# Side-chain replacements in a minibinder against an archaeal Zn-dependent hydrolase

The target was a Zn-dependent hydrolase from Archaea.

Target sequence: MYIRWHGLSCFEFYDGRTRVVTDPHDGKSIGLYTPNVYADVVLSTHNSFARNCFRIVKGTHRDFLEYAGDGSVGDFSFLGLQSGSLHGSDGNQGANSIYSFSMDGIRVAFTGSLGGIPDDFAVECLRDSDILFVPVGAYSTISIDGVNEFIDMVRPKVVVPTDFKIGGVTLPLAPIQEFMEGKDPDSFVHVGNEVEFYSEDIADYEGIWLFD

Starting binder sequence: MSELEKQIEEVKAQLFEFAKKKAKDEDQEEVIVGVAMHIIEFAQGGDRFGVLMYISDLPTEEYKELSGVDFTEEDVEELKELFLKLYELYKKL

Modelled complex:
């Protein structure tokens, strides 16, 4: 499973058959380059302008905004779990969807604009996910203490922080150092802007994987 | 809609009118509409200082080179006024 980061919570996931893009942003309004990305599927967690810019995504794609329940596009299937966000957009204040899917036998939990610890049903659905994506910007999203508690509930092999301050970004996001503070320095893995996960190696993966 | 909701929609319309007036082309209009959308969303979230800092960073050379939009100090003052007005209206909801 191939993963590439475009800033904030915009990620590409590709298994050689289906390309999934999460939380597309326009880039330029917030001090980033516009993502240059193709997709078959676009999953937006929250109806905010930093996450719902479907029009910049290239190709013929199916779009899902704050989707709840079972979804599929061709052979790709996913589960949308409703959760809260700390701020609303017009028409859907306080909504967020967590997306759970498997790609190449790797279970991914993508939390997006998570406002707080979700209910017991959602936590149970996400428990023992291989890779957990969590927002650590602490701006209109769950606090860093809340993220740490949620990670302990889900018990993932790999944690991927999202939505932290990177150079040029004008949003008032926390820097990654606030999430890293007090954690084991040996738990951090620096991966650049892209990485490949192999299903045969998933038992050996652990730690906090930092995209840049 | 309520009187308060009507006032909110009027301020939003002024933000989008600012985008149309400021933009020199369609590419610039997309960027400035994006700025307006972030301001509207932030006004609901209640982070007054973070949003004022967001707006204050718009006239930087780095932002101009990346975005292609040349925000002036007059533009920043107008956007701050619209944001603060929208912020106070959302607090009353």

All structures and binding effects described here were computed rather than measured.

## D47F

D47F held a large predicted binding advantage over the starting design. In a binder loop, Asp47 had rested against target Tyr139, whereas Phe47 reached both Tyr139 and Ser140. An aromatic ring probably suited the tyrosine better than a carboxylate, which is costly to shield from water. This mutant became the parent, the design on which further replacements were made.

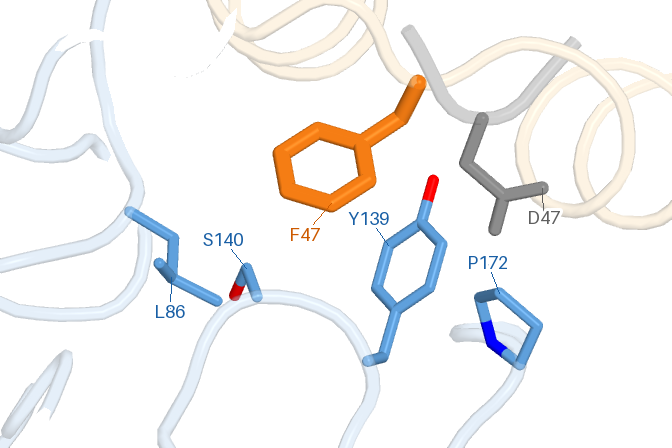
D47F near target Tyr139 and Ser140, with the old side chain gray, the new one orange and target residues blue. The close-ups each come from a single predicted structure, whose polar contacts are dashed; the text follows the consensus of the predictions, so the two can differ.

## E41D

There was reason to expect that E41D made binding stronger. In binder helix 2, Glu41 had touched target Ser48, Phe49 and His87 and hydrogen-bonded to the Phe49 backbone. Asp41 kept only that bond and the Ser48 contact, while binder Phe47 gained target Leu86 and His87. The shorter acid may have left room for the ring to settle. E41D was carried forward.

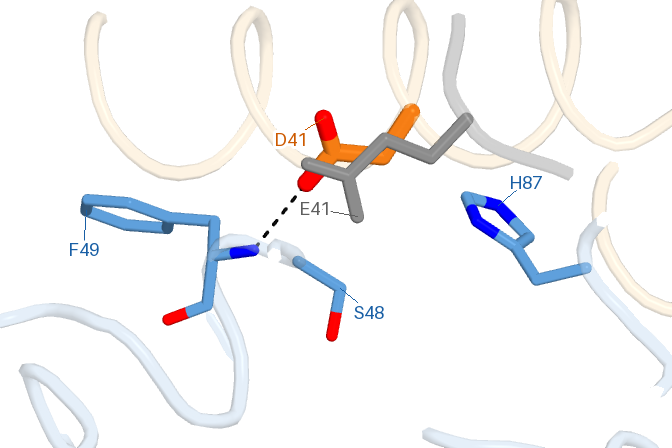
E41D beside target Ser48, Phe49 and His87.

## D41E and Y63D

For D41E with Y63D, predicted affinity was far lower than the parent's. Tyr63, in binder helix 4, had hydrogen-bonded to the backbone of target Lys28 and Ser29 and lain against Ser29, Gly31 and Thr170. The mutant could not be placed reliably on the target. Losing the ring plausibly hurt, but D41E also undid the previous gain, so this pair could not apportion the blame. The parent was kept.

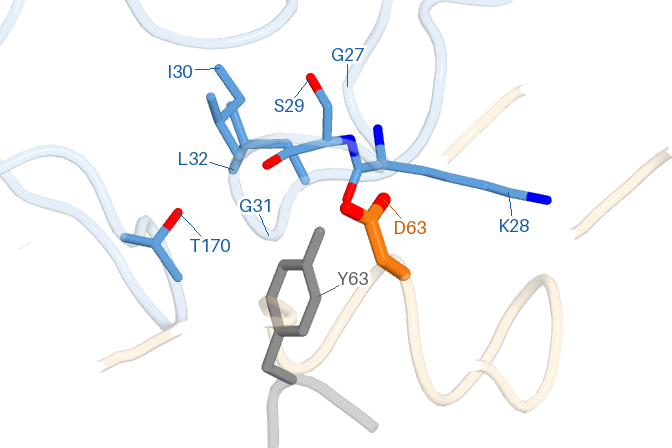
Y63D near target Lys28, Ser29 and Thr170, with the mutant laid onto the parent's pose.

## D41T and S67Q

Judged against the parent, D41T with S67Q greatly diminished modelled binding, and both were dropped. Binder Ser67, in helix 4, had only grazed target Lys28, while binder Asp41 had bonded to the target backbone. No dependable complex emerged. Branched, uncharged threonine may have failed to reproduce that bond, although an effect of the glutamine could not be excluded.

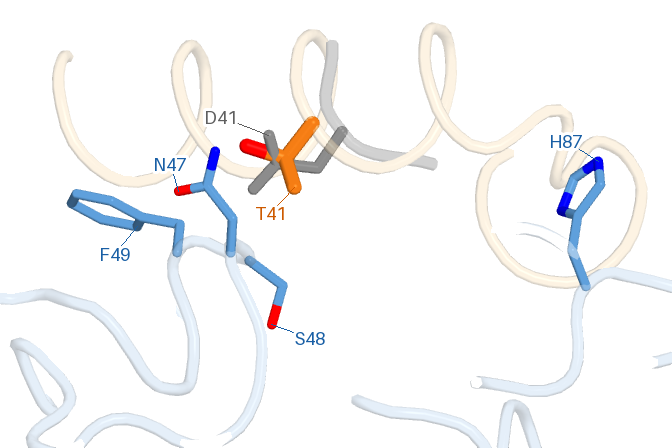
D41T beside target Asn47, Ser48, Phe49 and His87.

## E30L

The E30L mutant was predicted to bind about as strongly as the parent. In binder helix 2, Glu30 and Leu30 alike only brushed target Arg55. The salt bridge seen there in the starting design therefore seemed dispensable. Glu30 stayed.

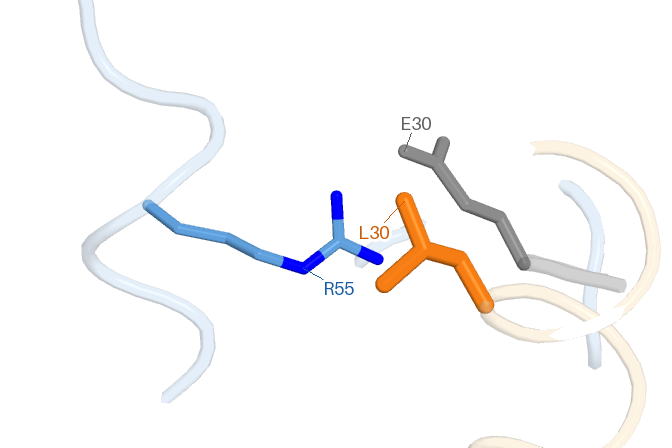
E30L near target Arg55.

## F42R and G45N

For F42R with G45N, the predicted call was sharply reduced binding. In binder helix 2, Phe42 had nestled against target Tyr139 and Leu171, and Gly45 had skimmed Leu86, His87 and Gly88. The mutant's placement was uncertain. A charge on a hydrophobic patch, or crowding where glycine had been, could each have been responsible. Neither replacement was kept.

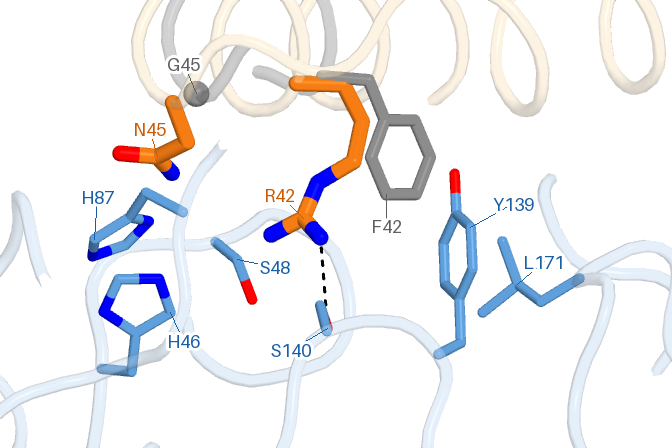
F42R and G45N near target His87, Tyr139 and Leu171.

## M37Y and F42S

Between the M37Y and F42S double mutant and the parent, the computed advantage lay heavily with the parent, which was retained. Met37, in binder helix 2, had leaned on target Phe49, and the mutant yielded no trustworthy bound structure. Serine was probably too small and polar to cover target Tyr139 and Leu171, though the rigid tyrosine might also have fitted poorly.

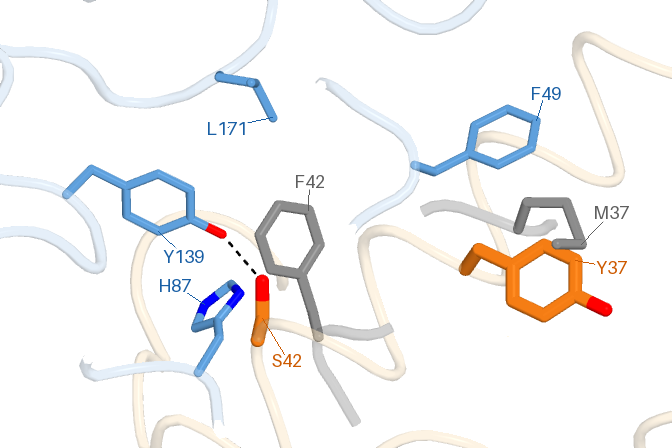
M37Y and F42S near target Phe49, Tyr139 and Leu171.

## D57Y

D57Y was expected to make binding neither stronger nor weaker. In binder helix 3, both Asp57 and Tyr57 scarcely reached target Thr170, and binder Leu66 lost its contact with target Lys28. The large ring apparently found no useful surface, and it was not adopted.

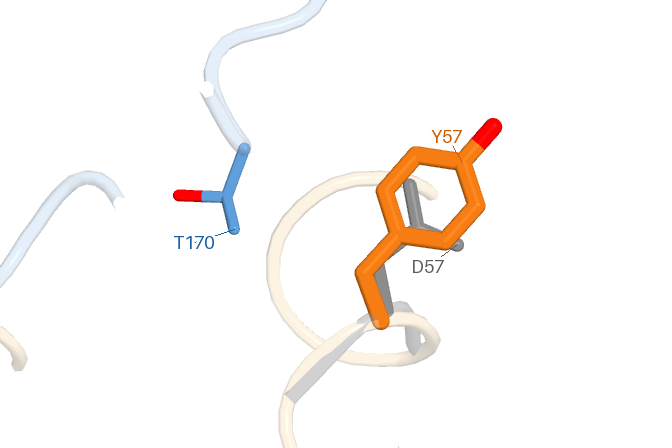
D57Y near target Thr170.

## G34R and M37I

With G34R and M37I, computed affinity was much lower than the parent's. In binder helix 2, Gly34 had lightly touched target Ser29 and Phe49. Arg34 formed a salt bridge with target Asp26, met Cys53 and hydrogen-bonded to the Phe49 backbone, but Ile37 largely gave up methionine's packing against that phenylalanine.

Despite further new contacts elsewhere, binder His38 lost its hydrogen bond to target Ser29 and its hold on Ile30 and Ala50. The new interactions seemed to have displaced more valuable ones, and the parent stood.

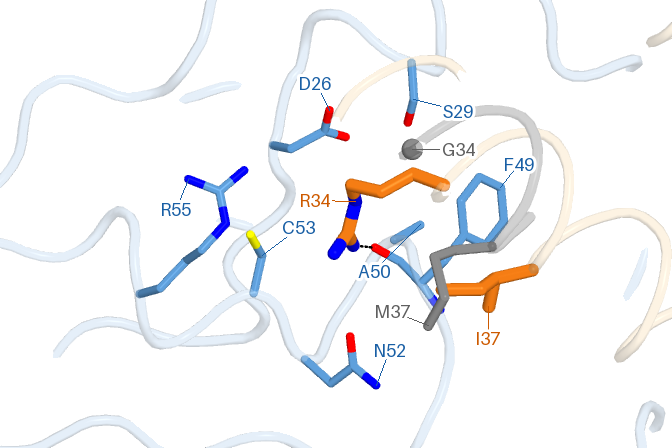
G34R and M37I near target Asp26, Ser29, Phe49 and Cys53.

## Y63D

Compared with the parent, Y63D alone conferred far weaker predicted binding and was discarded. No reliable complex was obtained, so this replacement was damaging even without D41E. A short, charged side chain presumably could not cover target Ser29, Gly31 and Thr170 as the ring had.

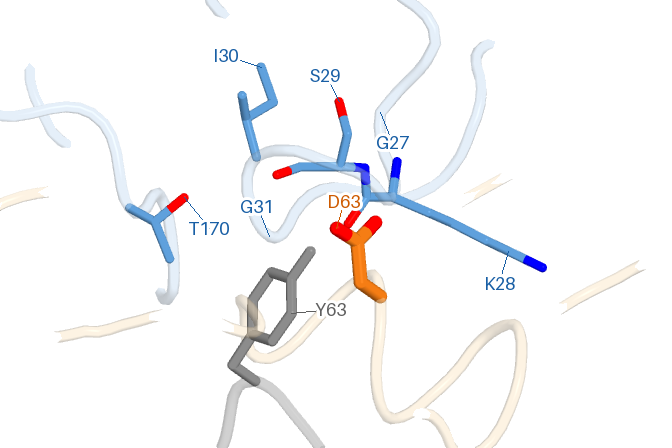
Y63D near target Ser29, Gly31 and Thr170, with the mutant superimposed on the parent's pose.

## D57A and L66I

The mutant carrying D57A and L66I was predicted to bind more strongly. Binder Ala57 settled against target Thr170, which aspartate had hardly reached. In binder helix 4, Ile66 kept leucine's contacts with target Gly31 and Leu32 but not those with Lys28 and Tyr33. Removing a charge beside Thr170 may have helped, although neither replacement was tested alone. Both entered the parent.

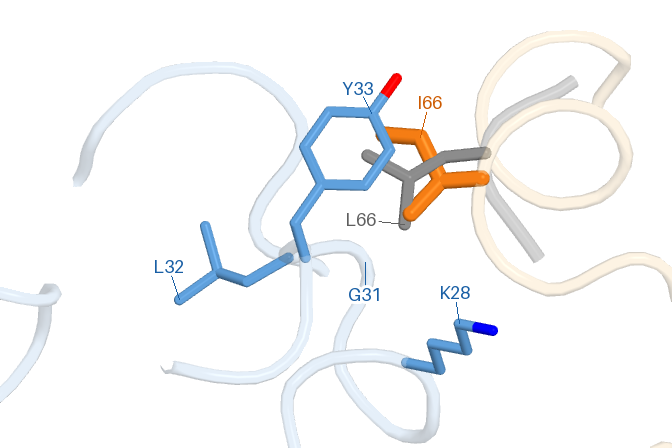
L66I beside target Lys28, Gly31, Leu32 and Tyr33.

## F49E and A57L

The prediction for F49E with A57L was enhanced binding. Binder position 49, in helix 3, made no consistent target contact as either phenylalanine or glutamate, and Leu57 lay against target Thr170 as alanine had. Leucine might have covered the threonine's methyl group more fully, but the contacts did not explain the gain or assign it. Both were carried forward.

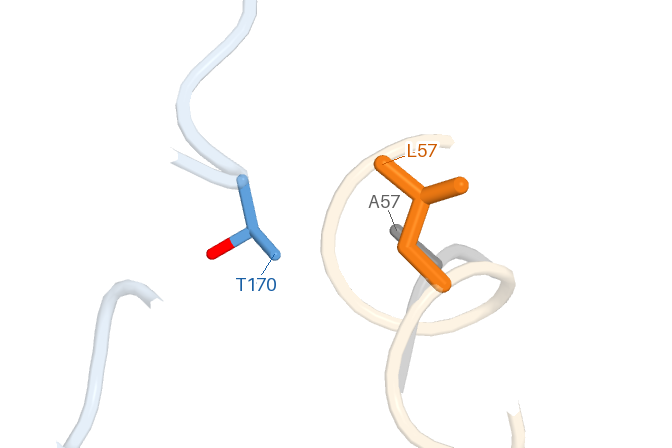
A57L beside target Thr170.

## V31Y

V31Y versus the parent gave the parent a wide predicted advantage. Val31, in binder helix 2, had packed against target Lys28, while Tyr31 merely grazed Lys28 and Ser29. Binder Val35, Tyr54 and Leu57 lost contacts with target Ser29, Ile30 and Thr170, respectively. The bulky ring probably shifted the binder, and gains such as a salt bridge from binder Glu30 to target Lys28 did not compensate. Val31 stayed.

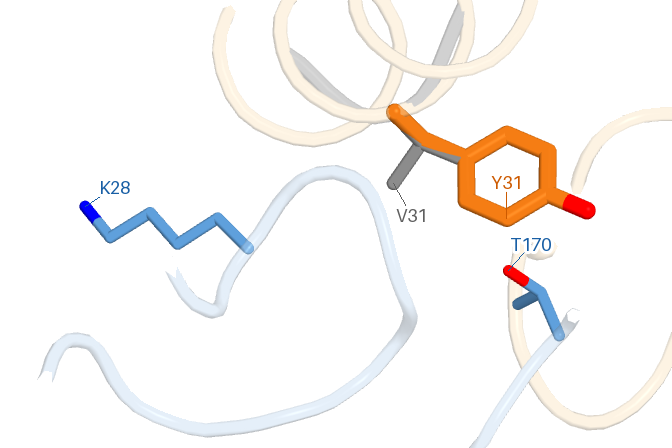
V31Y near target Lys28 and Thr170, with the parent laid onto the mutant's pose.

## V51G and Y63F

There were grounds to expect stronger binding from V51G with Y63F. In binder helix 3, Val51 and Gly51 were both marginal to target Tyr139. Phe63 lost tyrosine's hydrogen bonds to the target backbone but still covered Ser29, Ile30, Gly31 and Thr170, suggesting that the ring mattered more than its hydroxyl.

Binder Phe42 and Met53 also gained target Pro172, and binder His38 added packing against Ser29, while binder Tyr54 lost target Ile30 and Leu171. Either replacement could have driven this adjustment. The mutant became the parent.

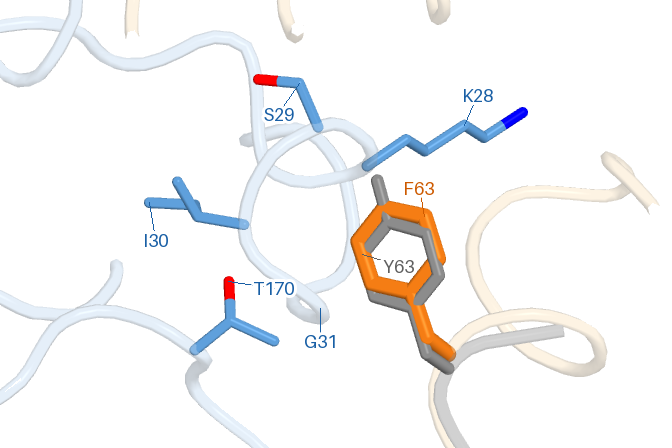
Y63F beside target Ser29, Ile30, Gly31 and Thr170.

## Q44E

For Q44E, modelled affinity was similar to the parent's. Gln44, in binder helix 2, had no lasting target contact, and Glu44 only brushed target Asn92. The added charge probably sat too far out to matter, and it was not kept.

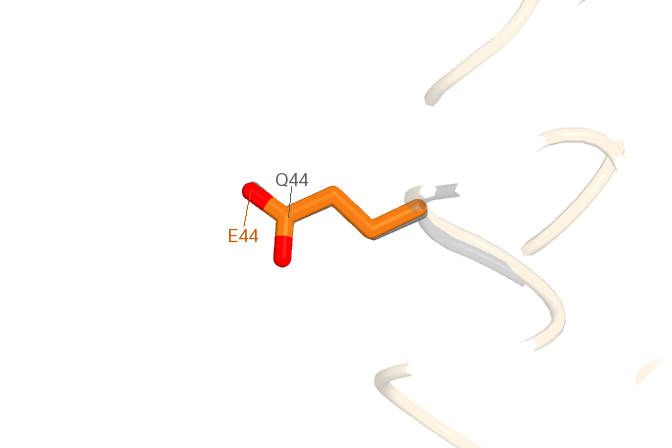
Q44E, with no target residue close enough to be drawn.

## I66F

Judged against the parent, I66F conferred no appreciable change in predicted binding. In this comparison, both side chains rested on target Gly31, Leu32 and Tyr33. The patch seemed to accept a larger hydrophobic group without rewarding it, so Ile66 remained.

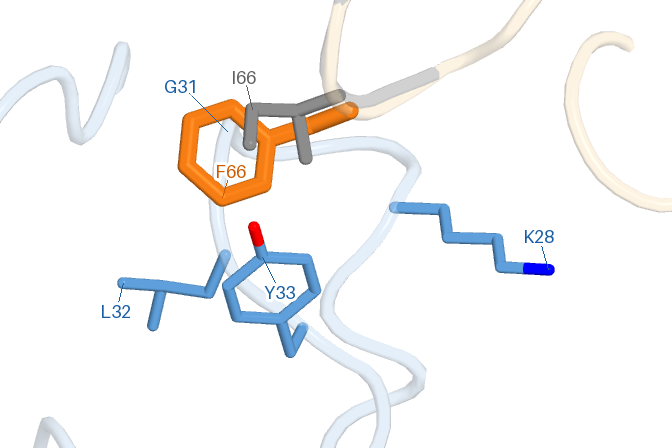
I66F beside target Gly31, Leu32 and Tyr33.

## H38I and D41Y

The mutant with H38I and D41Y was expected to bind much less strongly. Binder Ile38 still touched target Ser29 and Phe49 but lacked histidine's hydrogen bond to Ser29 and its contacts with Ile30 and Ala50. Binder Tyr41 bonded to target His46 instead of the Phe49 backbone, and binder Val35 and Met37 lost their packing. Helix 2 had apparently lost its polar anchors, though their separate costs were unknown. The parent was retained.

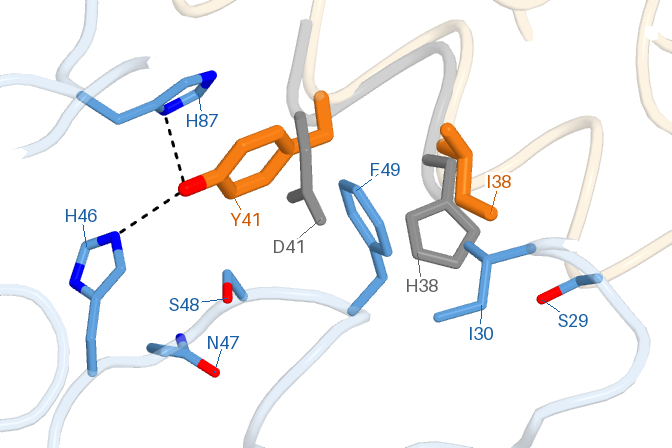
H38I and D41Y near target Ser29, His46, Ser48 and Phe49.

## What this target wanted from a binder

The best design carried E41D, D47F, F49E, V51G, D57L, Y63F and L66I. It was predicted to bind far better than the start, with a confidently modelled interface.

Final binder sequence: MSELEKQIEEVKAQLFEFAKKKAKDEDQEEVIVGVAMHIIDFAQGGFREGGLMYISLLPTEEFKEISGVDFTEEDVEELKELFLKLYELYKKL

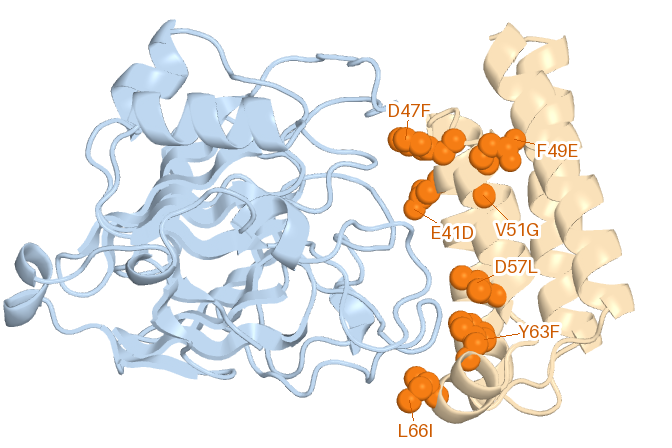
The final complex, with the target pale blue, the binder pale orange and side chains that differ from the start as orange spheres.

The predictions favored compact polar anchors on binder helix 2: His38 bonding to target Ser29, and Asp41 to the backbone of target Phe49. Around them, hydrophobic binder Val31, Val35 and Met37 met target Lys28, Ser29 and Phe49, respectively.

They also favored aromatic rings on two patches. Binder Phe42 and Phe47 covered the region around target Tyr139, while binder Tyr54 and Phe63 engaged Ser29 and Thr170. The preferred designs had an aliphatic side chain at binder position 57, against target Thr170, and either isoleucine or phenylalanine served at position 66. The replacements tried at binder positions 30 and 44 made little difference.

The predictions argued against aspartate at binder positions 47 and 63 and a bulky ring at 31. Less conclusively, since these changes came in pairs, they argued against enlarging Gly34 or Gly45, making position 42 polar, or giving up the hydrogen bonds of His38 and Asp41.